# A nanobody against a lambda recombination protein

The target, a lambda recombination protein from a viral metagenome (possibly a single domain): MKITKLDALFSRYVRLLADGRCGKCGKHVGYENLATAHFYGRIRHTVRWDIRNVVALCNPCHYWLDVNPLAKSSFMYEVLSKEEIRELNRIANLTTKDYPIDKEALVKKFREGIKRLWEE

The starting nanobody: QVQLVESGGGLVQSGDSLRLSCTASGRILKPTILGWYRQAPGKRRELVADIFGGSHIRYADSVKGRFTISRDNTKDTVYLQMNSLKPEDTAVYYCNARRFAAYEDYWGKGTQVTVSS

Predicted complex (target, then binder):
């Protein structure tokens, strides 16, 4: 299973869930103008495809958070509970040996989610 | 945990107004999008209006100019003022709260609005 295929499915799923609205400024920019931004970087495979670890953003908000790490941290605490952040942090610091990622199950989950959201 | 309770529905005549309200029981994580959806018999649930902050409001085309969404953050309450009601507005109206992160939804049980001609 190629990681790039899973990334693309995940990004589609997240952007459809966002229904065209930026998760920082709240502006409705449309599906095609959203990007899927990660809190813990994509190198952290244990959380790379975790819905808690991402937010759909318009390009200006995405860029601003990418270049302002303290603002990004503050934003994470604004939109997630302390419990969610604690759990993401725990998982992000595990290896895939200790926290295996079933990529095929994720592909199936995201495909089913995309189909449901298209039919809505 | 979080329960949304709608009120203000009823039976009215074409051209009348109604005001729906929705109050959160429990604490809503911020930020959230608060909104109203409706479902008529045999149709899919559709967005009526939603609001984030004071200036990011969205309306369905079918209700623009007739319906107004507003929010009272001090009471965790969202309102839908429905003017110039038409029989086509007949539906169960649901309150919704959606988180920007994790994308969890909370839904009310709905309140019936019936508009006779």
């Amino acid at each position: 299973m190629k990681i790039t295929k899973l990334d693309a499915l995940f990004s589609r799923y997240v952007r459809l869930l966002a229904d065209g609205r930026c998760g920082k400024c709240g502006k409705h920019v449309g599906y095609e103008n959203l990007a899927t931004a990660h809190f813990y970087g994509r190198i952290r495979h244990t959380v790379r495809w975790d819905i808690r670890n991402v937010v759909a953003l318009c390009n200006p908000c995405h860029y601003w958070l990418d270049v302002n790490p303290l603002a990004k941290s503050s934003f994470m605490y604004e939109v997630l509970s302390k419990e969610e952040i604690r759990e993401l942090n725990r998982i992000a610091n595990l290896t895939t040996k200790d926290y295996p990622i079933d990529k095929e199950a994720l592909v199936k989950k995201f495909r089913e989610g995309i189909k449901r959201l298209w039919e809505e | 945990q979080v329960q949304l309770v709608e009120s203000g529905g009823g039976l009215v005549q074409s051209g009348d107004s109604l005001r729906l309200s929705c109050t959160a029981s429990g604490r809503i994580l911020k930020p959230t999008i608060l909104g109203w959806y409706r479902q008529a018999p045999g149709k899919r649930r559709e967005l009526v209006a939603d609001i984030f902050g004071g200036s990011h409001i969205r309306y369905a085309d079918s209700v623009k100019g007739r319906f107004t969404i507003s929010r009272d953050n001090t009471k965790d309450t969202v309102y839908l003022q429905m003017n110039s009601l038409k029989p086509e507005d007949t539906a169960v109206y649901y309150c919704n709260a959606r988180r920007f992160a994790a994308y969890e939804d909370y839904w009310g049980k709905g309140t019936q609005v019936t508009v006779s001609s």

The site includes the target's helical residues Val14, Leu17, Ala18, Glu78, Val79 and Glu84, and a loop running through Arg21 to Lys27. Numbering is sequential along each chain, not an antibody scheme.

Each step mutates the best design so far, the incumbent. Every structure, and every gain, loss or tie, is computed rather than measured.

## 1. P31S

The binder's Pro31, in CDR1, rests against the target's Glu78 and Val79. What does serine do here?

Prediction: It outperforms the start in silico and becomes the incumbent. Ser31 keeps Val79 and forms a backbone hydrogen bond with Glu78, while the binder's Leu29 and Lys30 gain target contacts. Removing the proline ring probably helps by freeing the loop and providing a backbone NH.

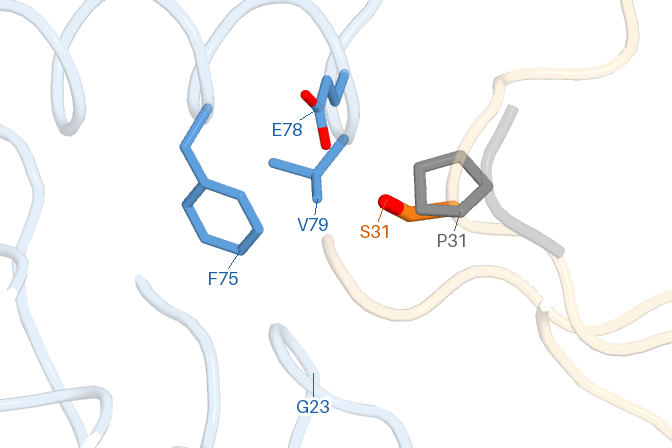
P31S beside the target's Glu78 and Val79, with the old side chain gray, the new one orange and target residues blue. Here and below, any dashes link polar atoms that lie close in one sampled model; a bond that most other predictions lack is treated as absent in the text.

## 2. K30G

Next door, the binder's Lys30 forms a salt bridge with the target's Glu78. What happens without the side chain?

Prediction: Glycine outperforms lysine in silico and is carried forward. Gly30 takes over the backbone bond to Glu78, Ser31 bonds to the target's Gly23 backbone, and Leu29 reaches Val79 and Ser81. The loop's new seating seems to outweigh the lost charge pair.

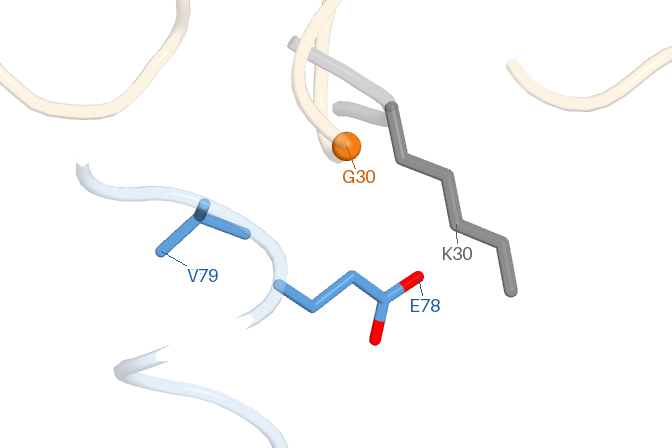
K30G near the target's Glu78 and Val79.

## 3. A101I

In CDR3, the binder's Ala101 touches the target's Val79. How does a larger hydrophobe fare?

Prediction: The designs tie, so alanine stays. Ile101 adds the target's Phe39, Arg52, Val55 and Leu80, but the binder's Tyr103 loses its hold on Val14 and Ala56, perhaps cancelling the gain.

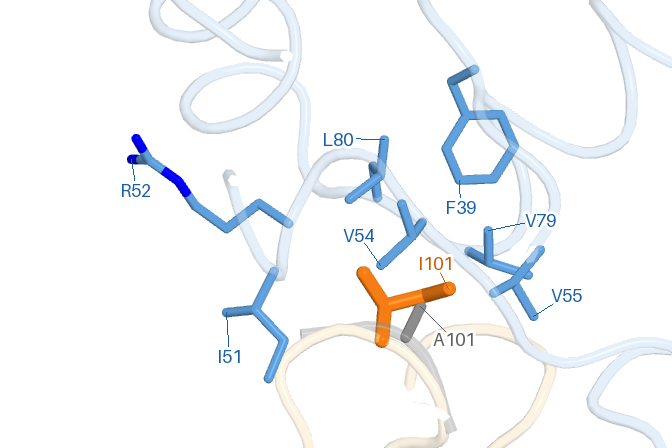
A101I among the target's Phe39, Arg52, Val55, Val79 and Leu80.

## 4. L29V

The binder's Leu29 lies across the target's Val79, Leu80 and Ser81. Does a shorter branch serve as well?

Prediction: Valine underperforms in silico and is dropped. It misses Val79, and the CDR1 hydrogen bonds to Glu78 and Gly23 disappear. Leucine's reach may hold the loop in place.

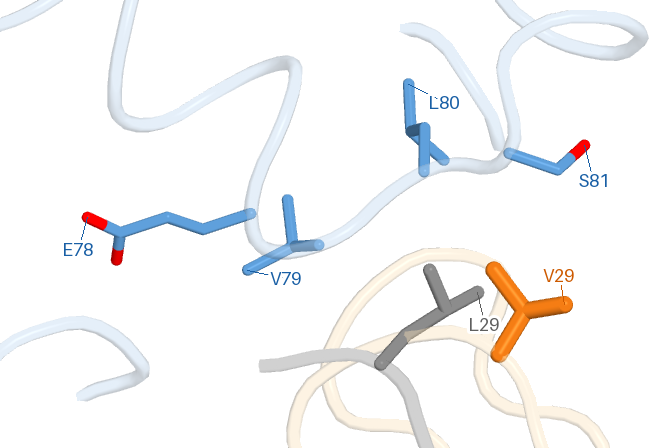
L29V beside the target's Val79, Leu80 and Ser81.

## 5. R99S

The binder's Arg99, in CDR3, hydrogen-bonds to the target's Val79 backbone and pairs with Glu84. What follows from a small, neutral replacement?

Prediction: The mutant underperforms in silico by a wide margin, and arginine stays. Ser99 makes no lasting target contact, and the binder's Leu29 slips off Val79 and Ser81. Arginine's length and charge appear to anchor this side of the interface.

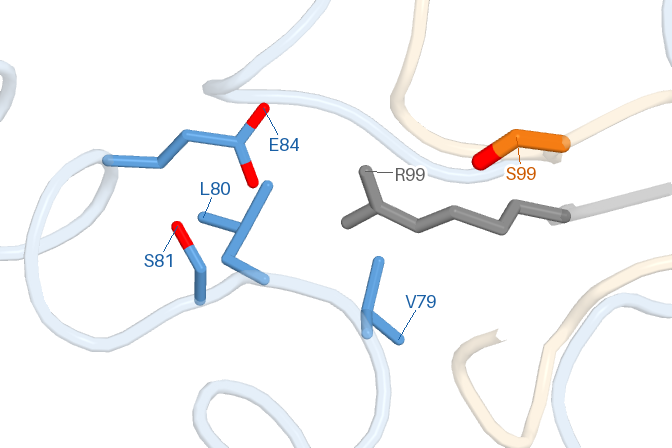
R99S with the target's Val79 and Glu84.

## 6. H56S

In CDR2, the binder's His56 bonds to the target's Cys25 backbone and leans on Gly26 and Lys27. Does the ring matter?

Prediction: Serine performs about equally, leaving the incumbent in place. It hydrogen-bonds to Arg21 and Gly26 instead, apparently a fair exchange.

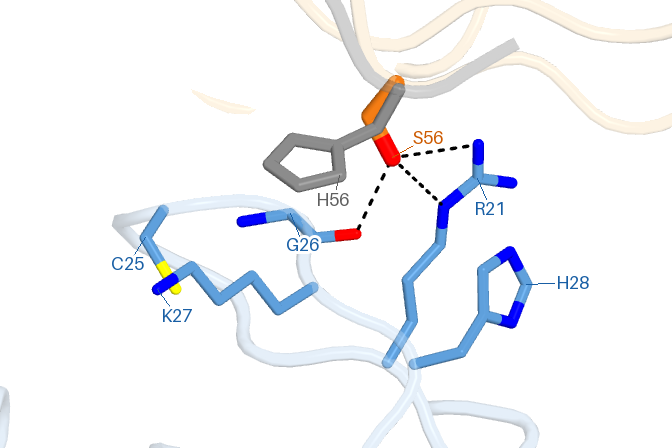
H56S against the target's Arg21, Cys25, Gly26 and Lys27.

## 7. R98H

The binder's Arg98, in CDR3, only grazes the target's Leu17. What does histidine offer?

Prediction: No clear change results, and the mutation is not kept. His98 bonds to the Leu17 backbone, but a new hydrogen bond may merely repay the cost of displacing water.

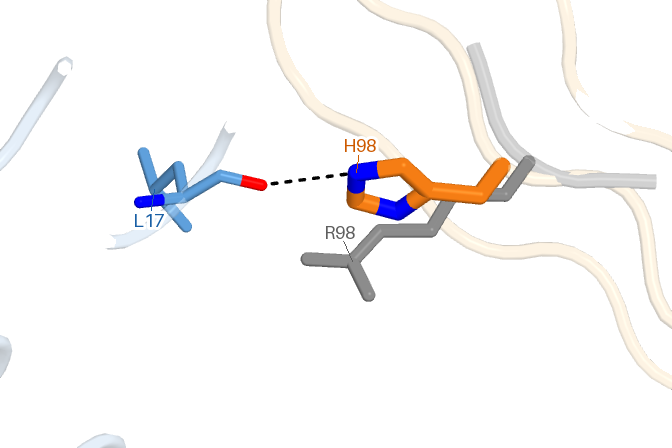
R98H near the target's Leu17.

## 8. F100L, A101V and Y103F

The binder's Phe100 contacts the target's Ala18, Arg21 and Gly23, and Ala101 contacts Val79. Tyr103 meets Val14, Leu17 and Ile51 and bonds to the Ala56 backbone. What if these CDR3 residues change together?

Prediction: The trio outperforms the incumbent in silico and replaces it. Leu100 keeps Ala18 and Gly23, Val101 adds Val55 and Leu80, and Phe103 covers Val14, Leu17 and Ala18 without the hydrogen bond. A better fit to this nonpolar surface is plausible, though no single mutation can take the credit.

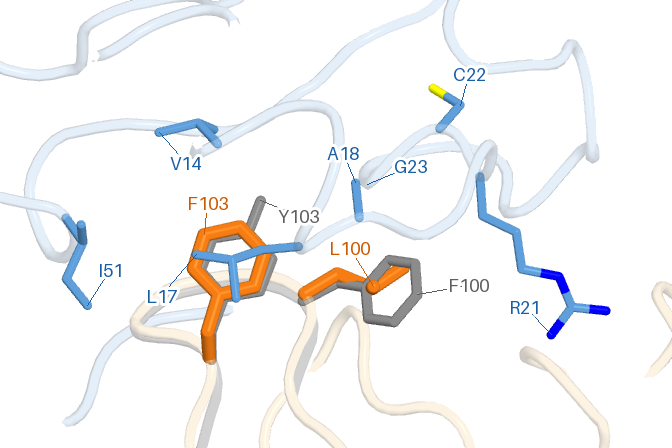
Y103F and F100L by the target's Val14, Leu17, Ala18, Arg21 and Gly23.

## 9. S31Q

The binder's Ser31 bonds to the target's Gly23 backbone and touches Val79. How does a longer polar side chain compare?

Prediction: Glutamine underperforms in silico, so serine remains. Gln31 keeps both contacts and adds Lys24 and Phe75, but the binder's Phe52 loses Lys24 and Leu100 loses Ala18. The extra bulk may displace the neighbouring loops.

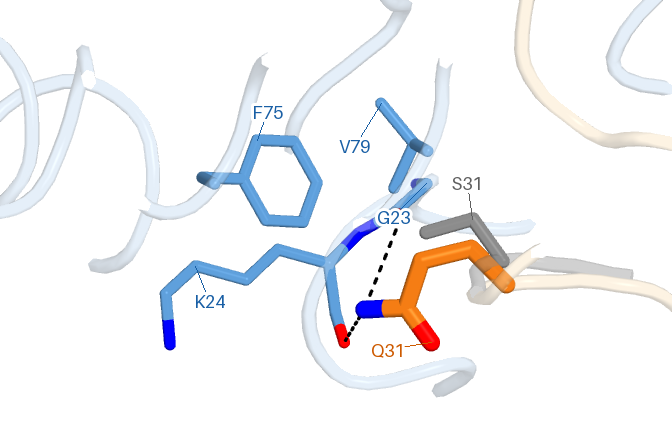
S31Q among the target's Gly23, Lys24, Phe75 and Val79.

## 10. S31N

The binder's Ser31 again starts against the target's Gly23 and Val79. What about the shorter amide?

Prediction: This mutant also underperforms in silico and is set aside. Asn31 reproduces serine's contacts, yet Leu100 again leaves the target's Ala18. The position seems to prefer a small residue.

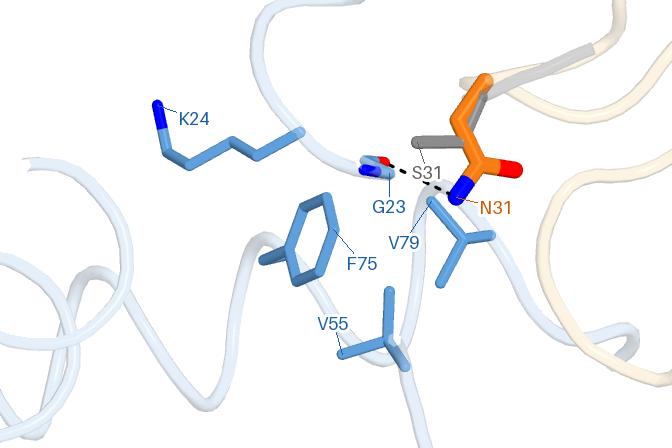
S31N with the target's Gly23 and Val79.

## 11. F52Y, L100I and V101G

The binder's Phe52, in CDR2, covers the target's Lys24, Cys25 and Gly26. Leu100 meets Ala18 and Gly23, and Val101 meets Val55, Val79 and Leu80. How does this combination do?

Prediction: It underperforms in silico, and none of it is kept. Tyr52 bonds to the Gly23 backbone, Ile100 trades Ala18 for Val79, and Gly101 scarcely reaches the target. CDR1 also loses its Glu78 bond. Weaker nonpolar packing may be responsible, but the mutations' effects cannot be separated.

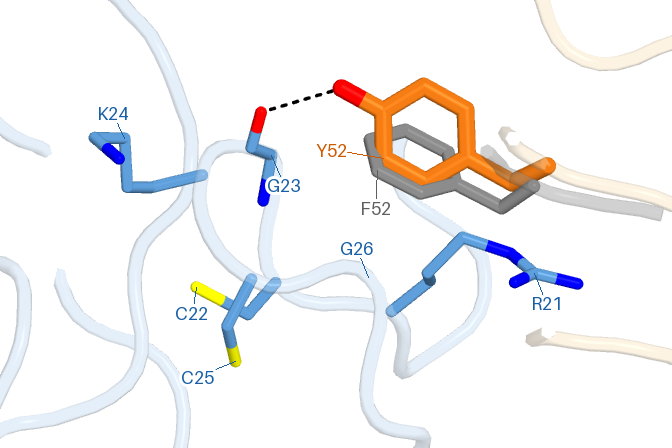
F52Y along the target's loop from Arg21 to Gly26.

## 12. G30K

The binder's Gly30 holds the target's Glu78 backbone to backbone. What does restoring lysine do now?

Prediction: The two come out level, and glycine stays. Lys30 keeps the backbone bond and touches Glu78 without a salt bridge. This suggests that step 2's gain came from the loop's seating, which lysine can now share.

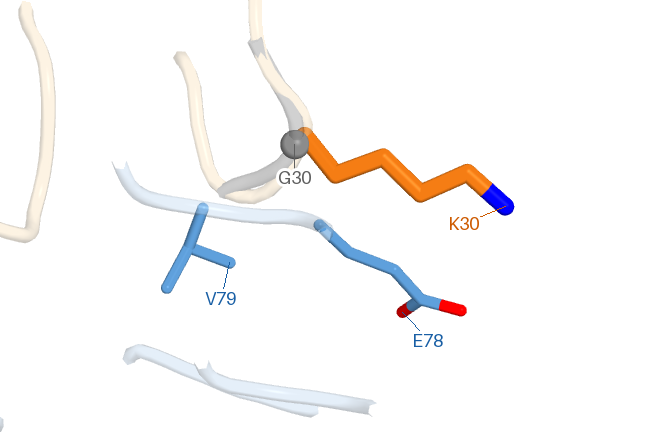
G30K next to the target's Glu78 and Val79.

## 13. L100Y

The binder's Leu100 sits against the target's Ala18 and Gly23. Does a ring with a hydroxyl suit this spot?

Prediction: Leucine stays, because tyrosine underperforms in silico. Tyr100 bonds to the Ala18 backbone and reaches Arg21, while the binder's His56 loses its bond to Arg21. Crowding is possible, but the contacts do not settle the cause.

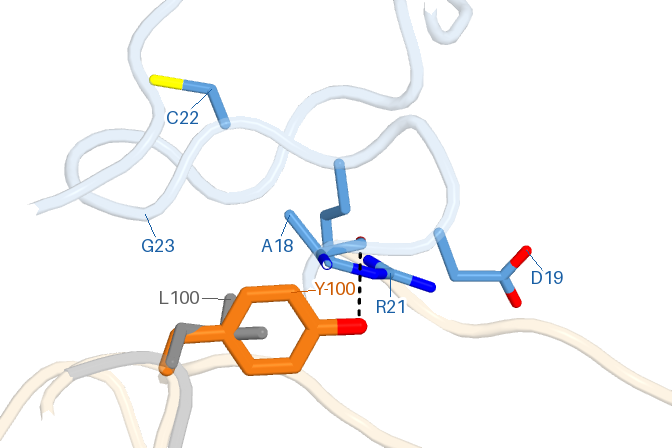
L100Y beside the target's Ala18, Arg21 and Gly23.

## 14. F52G

The binder's Phe52 spans the target's Lys24 to Gly26. What happens when the ring is removed?

Prediction: Performance is essentially unchanged, and the incumbent stands. Gly52 only brushes Arg21, so the ring's contacts apparently contribute little.

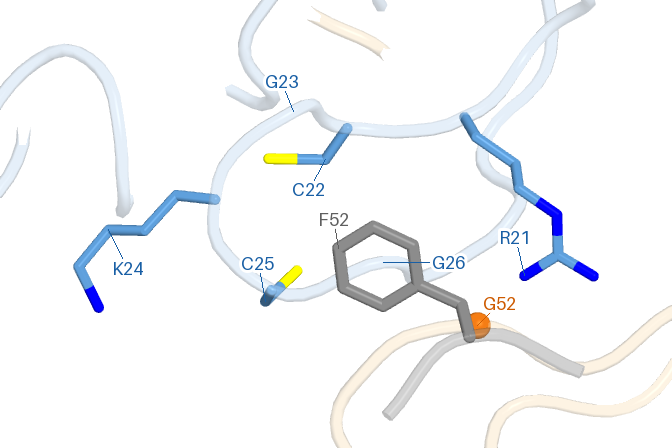
F52G by the target's Arg21, Lys24, Cys25 and Gly26.

## 15. G30T

The binder's Gly30 meets the target's Glu78 through its backbone. How does a branched residue behave here?

Prediction: Threonine matches glycine and is not adopted. It preserves the bond and touches Glu78 and Val79, again suggesting that the backbone does the work.

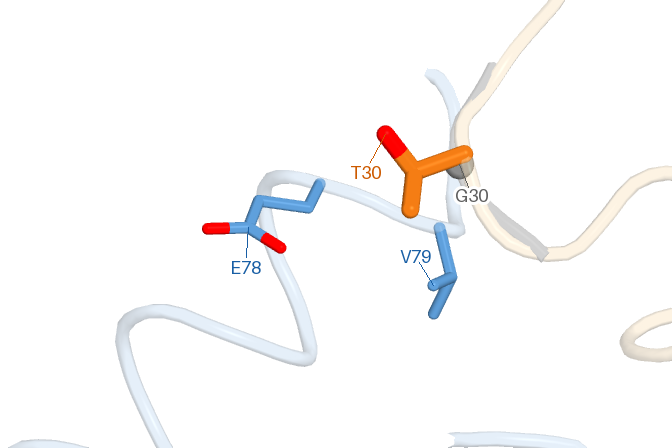
G30T at the target's Glu78 and Val79.

## 16. D50W

The binder's Asp50, in CDR2, forms a salt bridge with the target's Arg21. What if tryptophan replaces it?

Prediction: Neither design pulls ahead, so aspartate stays. Trp50 lies against Arg21, and the binder's Arg58 loses its salt bridge with Asp19. Aromatic contact with the arginine may compensate, or these charge pairs may be worth little.

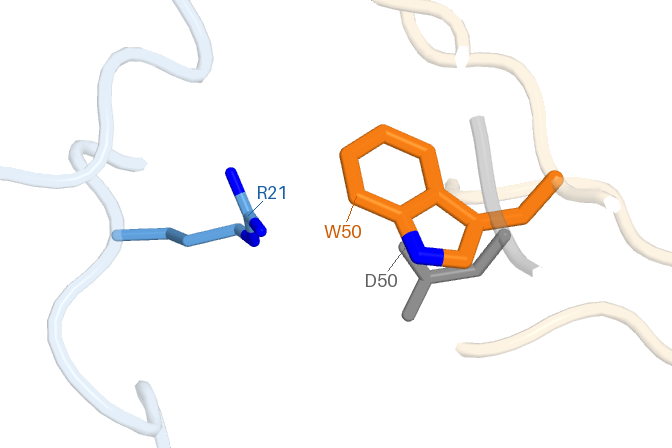
D50W facing the target's Arg21.

## 17. A102G

The binder's Ala102, in CDR3, touches the target's Arg52. Does its methyl group count?

Prediction: The result is a draw, and alanine is retained. Gly102 hardly meets Ile51 or Arg52, so this contact looks peripheral.

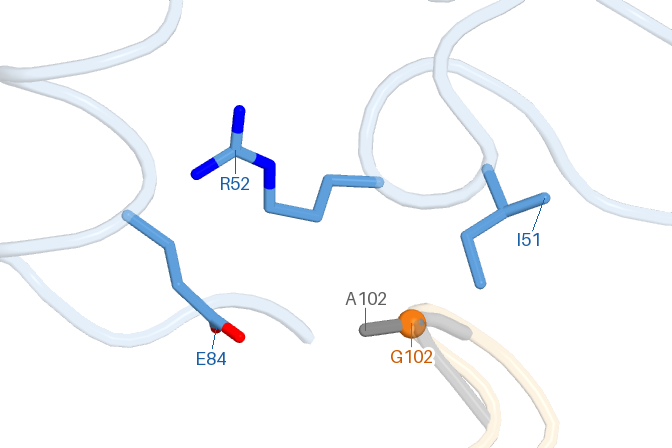
A102G near the target's Ile51 and Arg52.

## What this target wants

The best design comes from step 8 and carries K30G, P31S, F100L, A101V and Y103F. It far outperforms the start in silico, and its interface is predicted with confidence.

Its sequence: QVQLVESGGGLVQSGDSLRLSCTASGRILGSTILGWYRQAPGKRRELVADIFGGSHIRYADSVKGRFTISRDNTKDTVYLQMNSLKPEDTAVYYCNARRLVAFEDYWGKGTQVTVSS

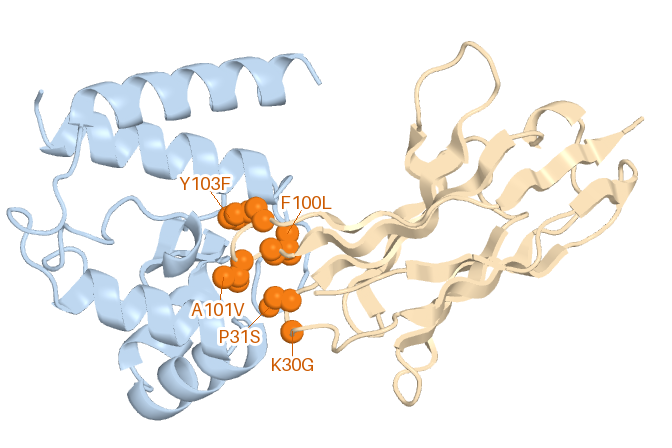
The final complex, with the target pale blue, the binder pale orange and side chains that differ from the start as orange spheres.

The predictions favor a binder anchored around the target's Val79. Position 99 wants a long, positive side chain, arginine here, reaching the Val79 backbone and Glu84. In CDR1, they favor leucine's reach at 29, a backbone bond from 30 to Glu78 with some freedom of side chain, and a small serine at 31. In CDR3, they favor the nonpolar Leu100, Val101 and Phe103 as a set, covering the target's Val14, Leu17, Ala18, Val55, Val79 and Leu80.

Binder positions 50, 52, 56, 98 and 102 each tolerate a substitution without clear gain. The predictions argue against shortening Arg99 or Leu29, placing proline or an amide side chain at 31, using tyrosine at 100, and assuming that more contacts make a better design.